# Minibinder substitutions against a Saccharibacter nuclease

The target is a nuclease from an unclassified Saccharibacter, possibly a single domain of it.

Target sequence: MVQELKESGGTPAILTMTPEQFTACLNLVHWSQRQLASILNVPRETVLEWGRGERSIPSDVVLWLKKRADHAQLNPPPRSPTVEEKE

Starting binder: QSPEELKRELLRRFRGGEGAPPSLLGRFDALYRRNRGDPALAREILDIRNDARNRMVAFEILPASPEKLRVLRRVFDEAERRLREIARRQ

This is the structural model for those sequences.
């Protein structure tokens, strides 16, 4: 698996995200770009540039975010839960 | 039916394609256009559509599995149900 990724002359698709894909994965995990910046301890402007396609997203961030989104895809939040009134 | 066949059917259901019924995306866009004059309802329509679209986009780049396909189908079914509910209120 890892060996095959290294054999590519360019960056393999598994190691990249388009801005649309980046945004979709963030939405799936319910994070804002500001929250992502805090989680990764990077400047907020860096994350904004990723979302605008103005800066390449590091491969380790791509792989990590894909794994988080993968789990979230299997576990969507409950929709419109019935909330009982107190008192 | 194989997982690959189900995946193709779900993507065609959402985006449309040759010989397909009207796409889910197109039906949401039409409903949005009819309701531009009601900002709260227009927002609700966009939120339902965007959630389904974001899940489809993520599905396309993440490892496939039969379990994920069943989840995606449920997401599209629910989005369609909500679309029909809003349409009935018109």
């Amino acid at each position: 698996m890892v060996q095959e990724l290294k054999e590519s002359g360019g960056t393999p698709a598994i190691l990249t995200m388009t801005p649309e894909q980046f945004t979709a994965c963030l939405n799936l995990v319910h994070w804002s770009q500001r929250q992502l910046a805090s989680i990764l301890n990077v400047p907020r402007e860096t994350v904004l540039e990723w979302g605008r396609g103005e800066r390449s997203i590091p491969s380790d961030v791509v792989l990590w975010l894909k794994k988080r989104a993968d789990h979230a895809q299997l576990n969507p939040p409950p929709r419109s839960p019935t909330v009982e009134e107190k008192e | 039916q194989s997982p690959e066949e189900l995946k193709r059917e779900l993507l065609r259901r959402f985006r449309g394609g040759e010989g397909a019924p009207p796409s889910l995306l197109g039906r949401f866009d039409a409903l949005y256009r009819r309701n531009r004059g009601d900002p709260a309802l227009a927002r609700e329509i966009l939120d339902i559509r965007n959630d389904a679209r974001n899940r489809m986009v993520a599905f396309e780049i993440l490892p496939a599995s039969p379990e994920k396909l069943r989840v995606l189908r449920r997401v599209f079914d629910e989005a369609e149900r909500r679309l029909r509910e809003i349409a009935r209120r018109q």

All structures and binding effects described here are computed, and none is measured in the laboratory.

1. The L62->H mutant is predicted to bind more weakly than the starting design, which is the current lead. Binder L62 sits in a loop, against target K66, A69 and D70. The histidine mutant has no reliable modelled placement, so any explanation is an inference: a polar ring may fit this patch less well than leucine.

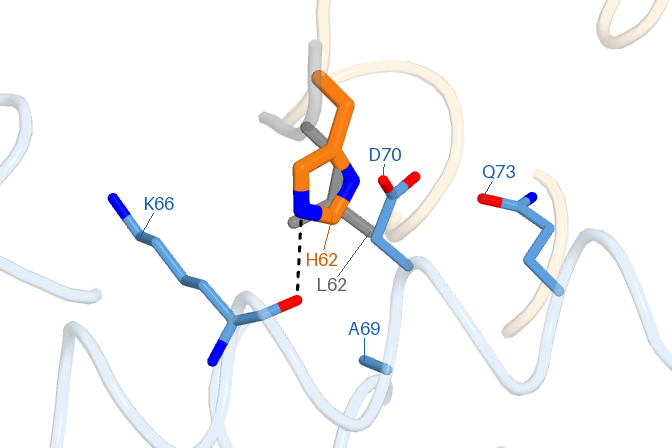
L62->H near target K66, A69, D70 and Q73, with the old side chain gray, the new one orange and target residues blue. These views use one predicted model apiece and draw its polar contacts as dashes; the discussion ignores those that don't recur across predictions.

2. With N54->H + L62->Y installed, the binder is predicted to be inferior to the current lead. Binder N54, in helix 3, lies against target A24 and N27, while L62 meets the patch around target A69. The mutant cannot be positioned with confidence, and the effects of the two rings cannot be separated.

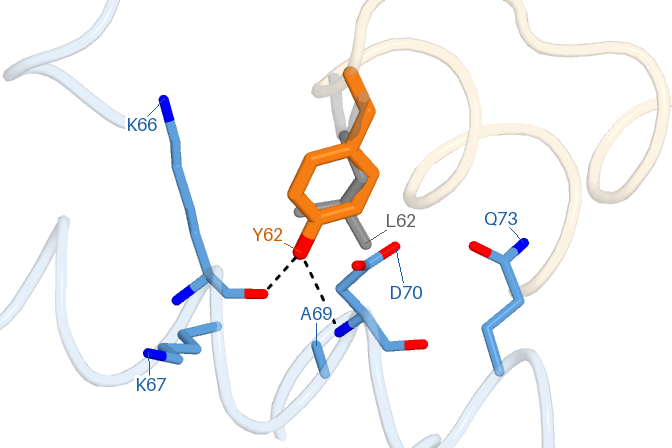
L62->Y beside target K66, K67, A69, D70 and Q73.

3. In predicted binding, N54->W is neither a gain nor a loss against the current lead. Tryptophan touches target A24 and N27 just as asparagine does. The site apparently has room for a large ring without rewarding it, so the lead keeps N54.

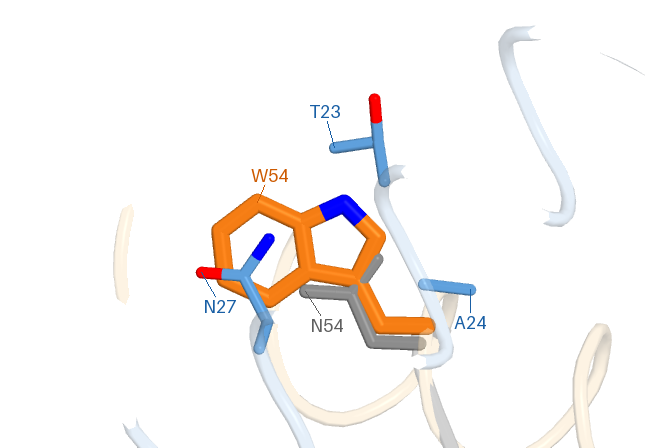
N54->W with target T23, A24 and N27.

4. The N54->D mutant is expected to bind more strongly than the current lead. Aspartate keeps the contacts with target A24 and N27 and adds a hydrogen bond to N27. Its carboxylate is close to asparagine's amide in size but is a better acceptor, which plausibly explains the gain. This mutant becomes the lead.

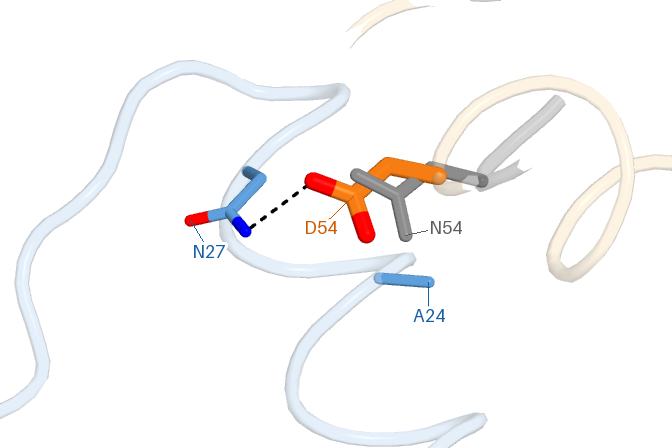
N54->D with target A24 and N27.

5. With A58->L installed, the binder is expected to be inferior to the current lead. Binder A58, in helix 3, only grazes target A24, C25, L28 and Q73. Leucine could in principle fill this largely nonpolar space, but the mutant's placement is uncertain and the contacts do not explain the loss.

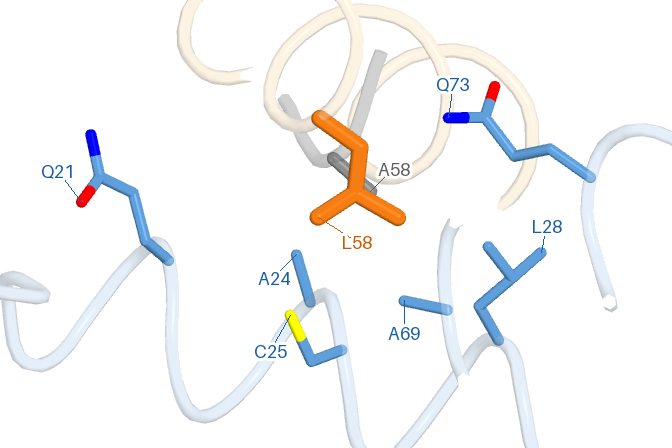
A58->L among target Q21, A24, C25, L28, A69 and Q73.

6. In modelled binding, D54->E + R55->L is a step backward from the current lead. In the lead, binder D54 hydrogen-bonds to target N27, and R55 rests on target L28 with a backbone hydrogen bond to Q73. No dependable complex emerges for the mutant. Either the longer acid or the loss of arginine could be responsible.

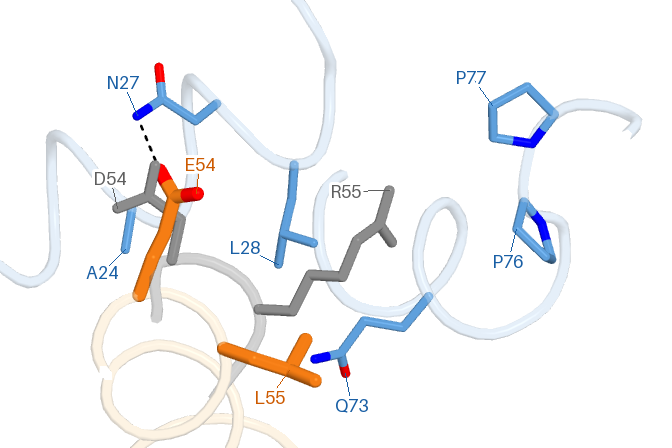
D54->E + R55->L near target A24, N27, L28, Q73, P76 and P77.

7. The V57->Y mutant is predicted to bind far more weakly than the current lead. Binder V57, in helix 3, sits against target E20, Q21 and A24. With tyrosine there, the binder finds no well-defined position, perhaps because this lead does not readily accommodate the change.

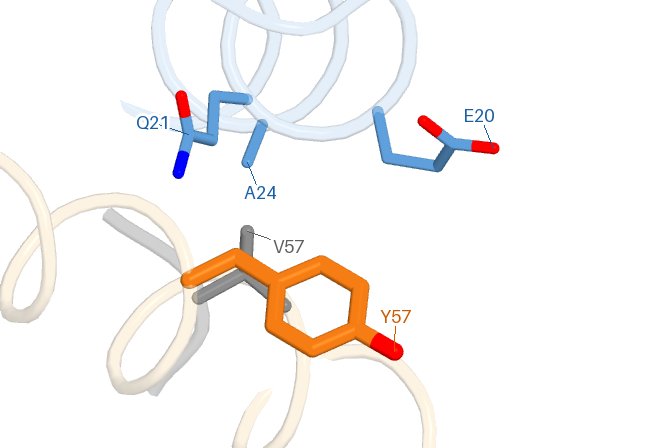
V57->Y facing target E20, Q21 and A24.

8. With L62->K installed, the binder is predicted to be far inferior to the current lead. Binder L62 here contacts target K66, A69, D70 and Q73. Lysine could pair with D70, but it would also bring positive charge near K66, and the mutant's placement is unresolved. Together with the histidine result, this suggests a preference for a nonpolar aliphatic side chain.

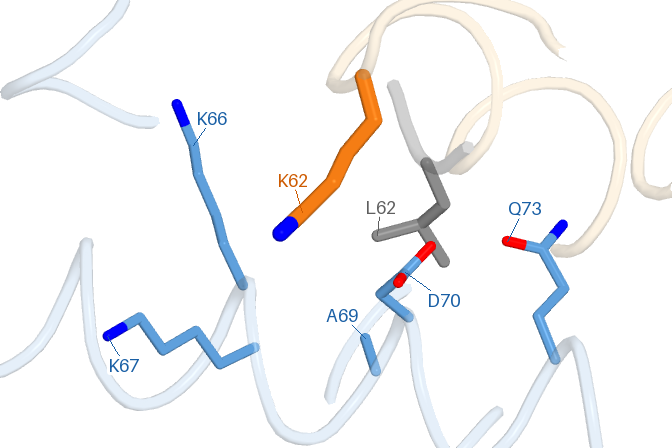
L62->K beside target K66, K67, A69, D70 and Q73.

9. In predicted binding, A58->L + K68->R is a large improvement over the current lead. Where alanine makes only glancing contact, binder L58 nestles against target L28, A69 and Q73. Binder R68, in helix 4, keeps lysine's salt bridge to target D70 but gives up its contact with L74.

The binder also shifts on the target. Its D54 gains contact with target L28 and stops resting on N27, although their hydrogen bond remains. Binder R55 loses its backbone hydrogen bond to target Q73, and L62 loses contact with target K66. Since A58->L alone is predicted to weaken binding, leucine may need the shifted arrangement. K68->R is untested alone, so the credit goes to the pair, and both carry forward.

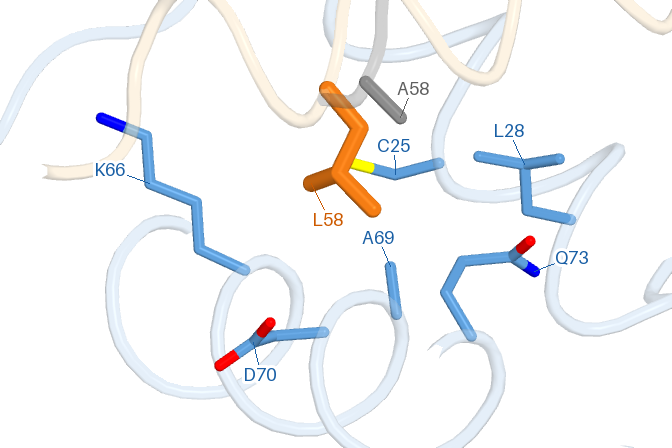
A58->L among target C25, L28, K66, A69, D70 and Q73.

10. The D54->H mutant is expected to bind far more weakly than the current lead. Binder D54 touches target A24 and L28 and hydrogen-bonds to N27, whereas the histidine mutant has no trustworthy placement. Loss of the carboxylate is a likelier cause than bulk alone, since tryptophan is tolerated here in the starting design.

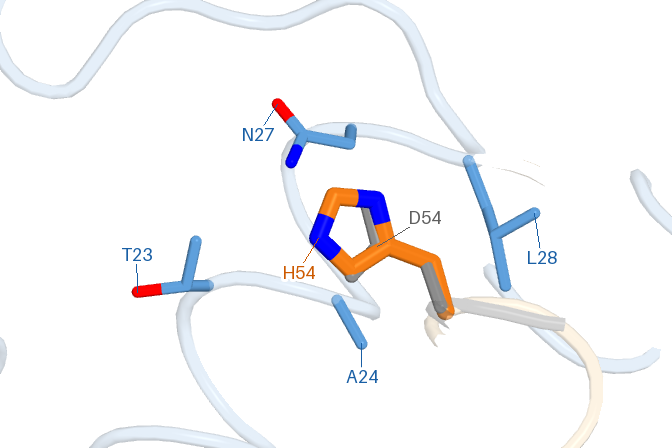
D54->H with target T23, A24, N27 and L28.

11. With R55->W + V57->I installed, the binder is expected to be far inferior to the current lead. Binder R55 lies along target L28 and Q73 and hydrogen-bonds to Q73, while V57 meets target E20, Q21 and A24. The mutant's position is uncertain. Tryptophan lacks arginine's flexible, polar reach, but the isoleucine may also contribute.

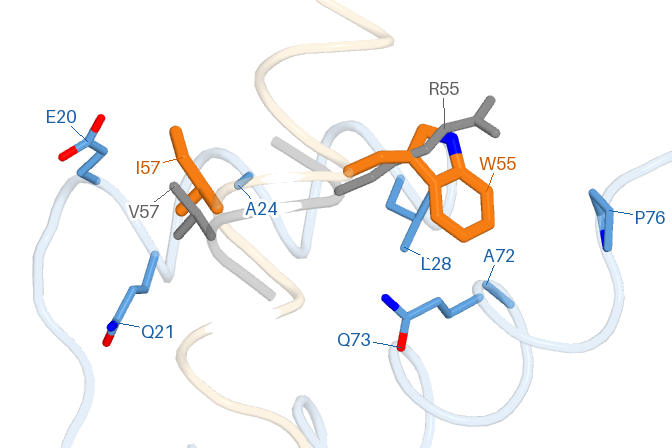
R55->W + V57->I near target E20, Q21, A24, L28, A72, Q73 and P76.

12. In modelled binding, I61->E is a large step backward from the current lead. Binder I61, in helix 3, contacts target Q21 and K66. Glutamate stays against Q21 and adds a hydrogen bond to it, but loses K66 despite their opposite charges. The new bond apparently cannot repay the lost nonpolar contact and the cost of drawing a carboxylate out of water.

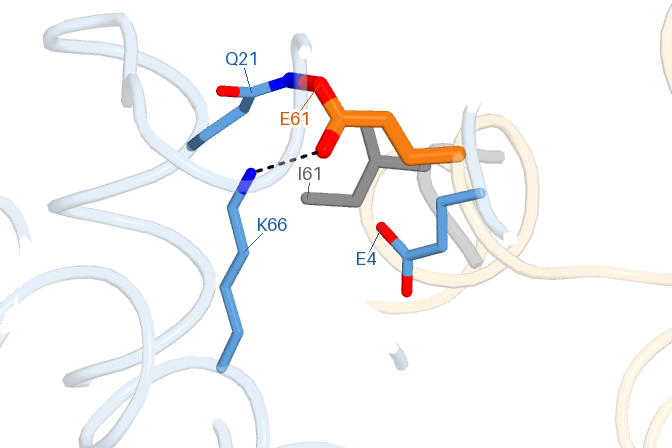
I61->E with target E4, Q21 and K66.

13. The L58->E mutant is predicted to bind far more weakly than the current lead. Binder L58 fits against target L28, A69 and Q73, and the glutamate mutant yields no reliable complex. A likely reason is that it puts a charge into a largely nonpolar site, with the like charge of target D70 nearby.

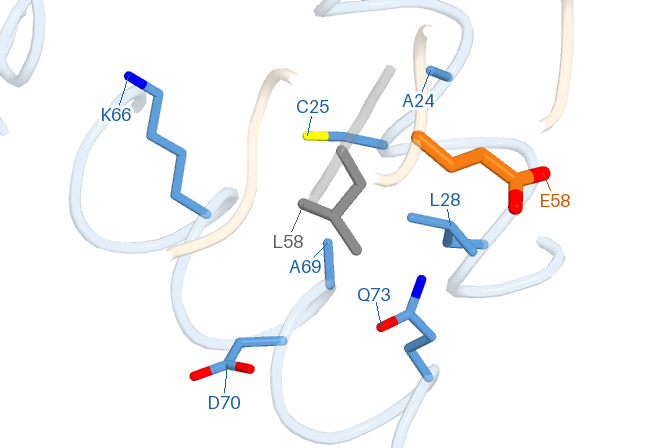
L58->E among target A24, C25, L28, K66, A69, D70 and Q73.

14. With V57->Y installed, the binder is predicted to be superior to the current lead. Tyrosine covers the same target residues as valine: E20, Q21 and A24. Nearby, binder E60 gains a hydrogen bond to target Q21, and binder I61 gains contact with target M17 and a backbone hydrogen bond to K66.

The same substitution is strongly disfavored in mutant 7, before A58->L + K68->R. The shift that accompanies that pair may let the ring and its neighbors settle against the target. Y57 carries forward.

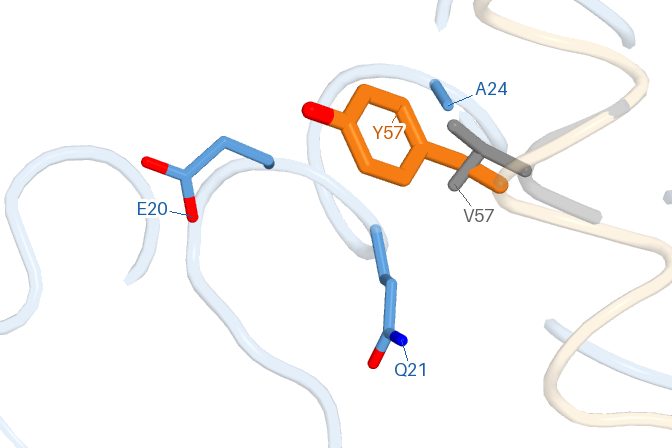
V57->Y facing target E20, Q21 and A24.

15. In predicted binding, D54->N + R68->N is a large step backward from the current lead. Binder D54 hydrogen-bonds to target N27, and binder R68 forms a salt bridge with target D70. The mutant removes both charges and cannot be placed reliably. Both interactions plausibly matter, but their shares of the loss are unknown.

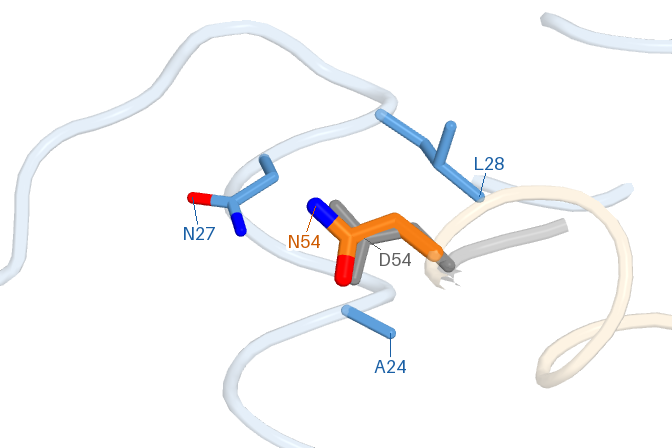
D54->N near target A24, N27 and L28, with the mutant laid onto the earlier design's pose.

16. The L72->Q mutant is expected to bind on par with the current lead. Binder L72, in helix 4, has no consistent target contact, and glutamine only brushes target Q73. Binder V71 gains contact with target Q73 and L74, while binder F59 loses contact with Q73. These changes appear to cancel, and the lead keeps L72.

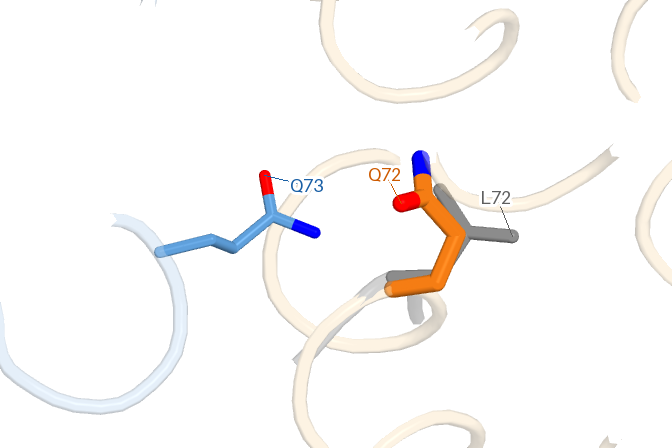
L72->Q near target Q73.

The best design overall is mutant 14, which carries N54->D + V57->Y + A58->L + K68->R. It is predicted to bind far better than the starting design, with a confidently modelled interface.

Final sequence: QSPEELKRELLRRFRGGEGAPPSLLGRFDALYRRNRGDPALAREILDIRNDARDRMYLFEILPASPERLRVLRRVFDEAERRLREIARRQ

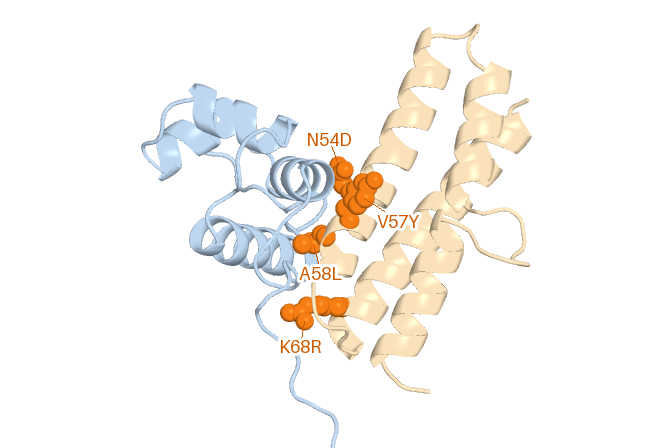
The whole final complex, with the target pale blue, the binder pale orange and the side chains that differ from the start as orange spheres.

The predictions favor a binder that lays helix 3 across the target surface formed by E20 to L28 and K66 to Q73. At its center, they favor nonpolar side chains: binder L58 against target L28, A69 and Q73, binder I61 against target M17, Q21 and K66, and binder L62 against target K66 and D70. Binder Y57 suits target E20, Q21 and A24, but only in the design that already has L58 and R68. L58 is likewise favored over alanine only alongside R68.

Around this center, the favored polar partners are a short acid at binder position 54 for target N27 and arginine at 68 for target D70. Binder R55 and E60 add hydrogen bonds to target Q73 and Q21, respectively, while binder F59 and E67 rest on target Q73 and L74. R55 is worth keeping, though it is never replaced alone, and binder position 72 accepts either leucine or glutamine.

The predictions disfavor glutamate at binder positions 58 and 61, lysine or histidine at 62, histidine at 54, and removing the charges at 54 and 68 together.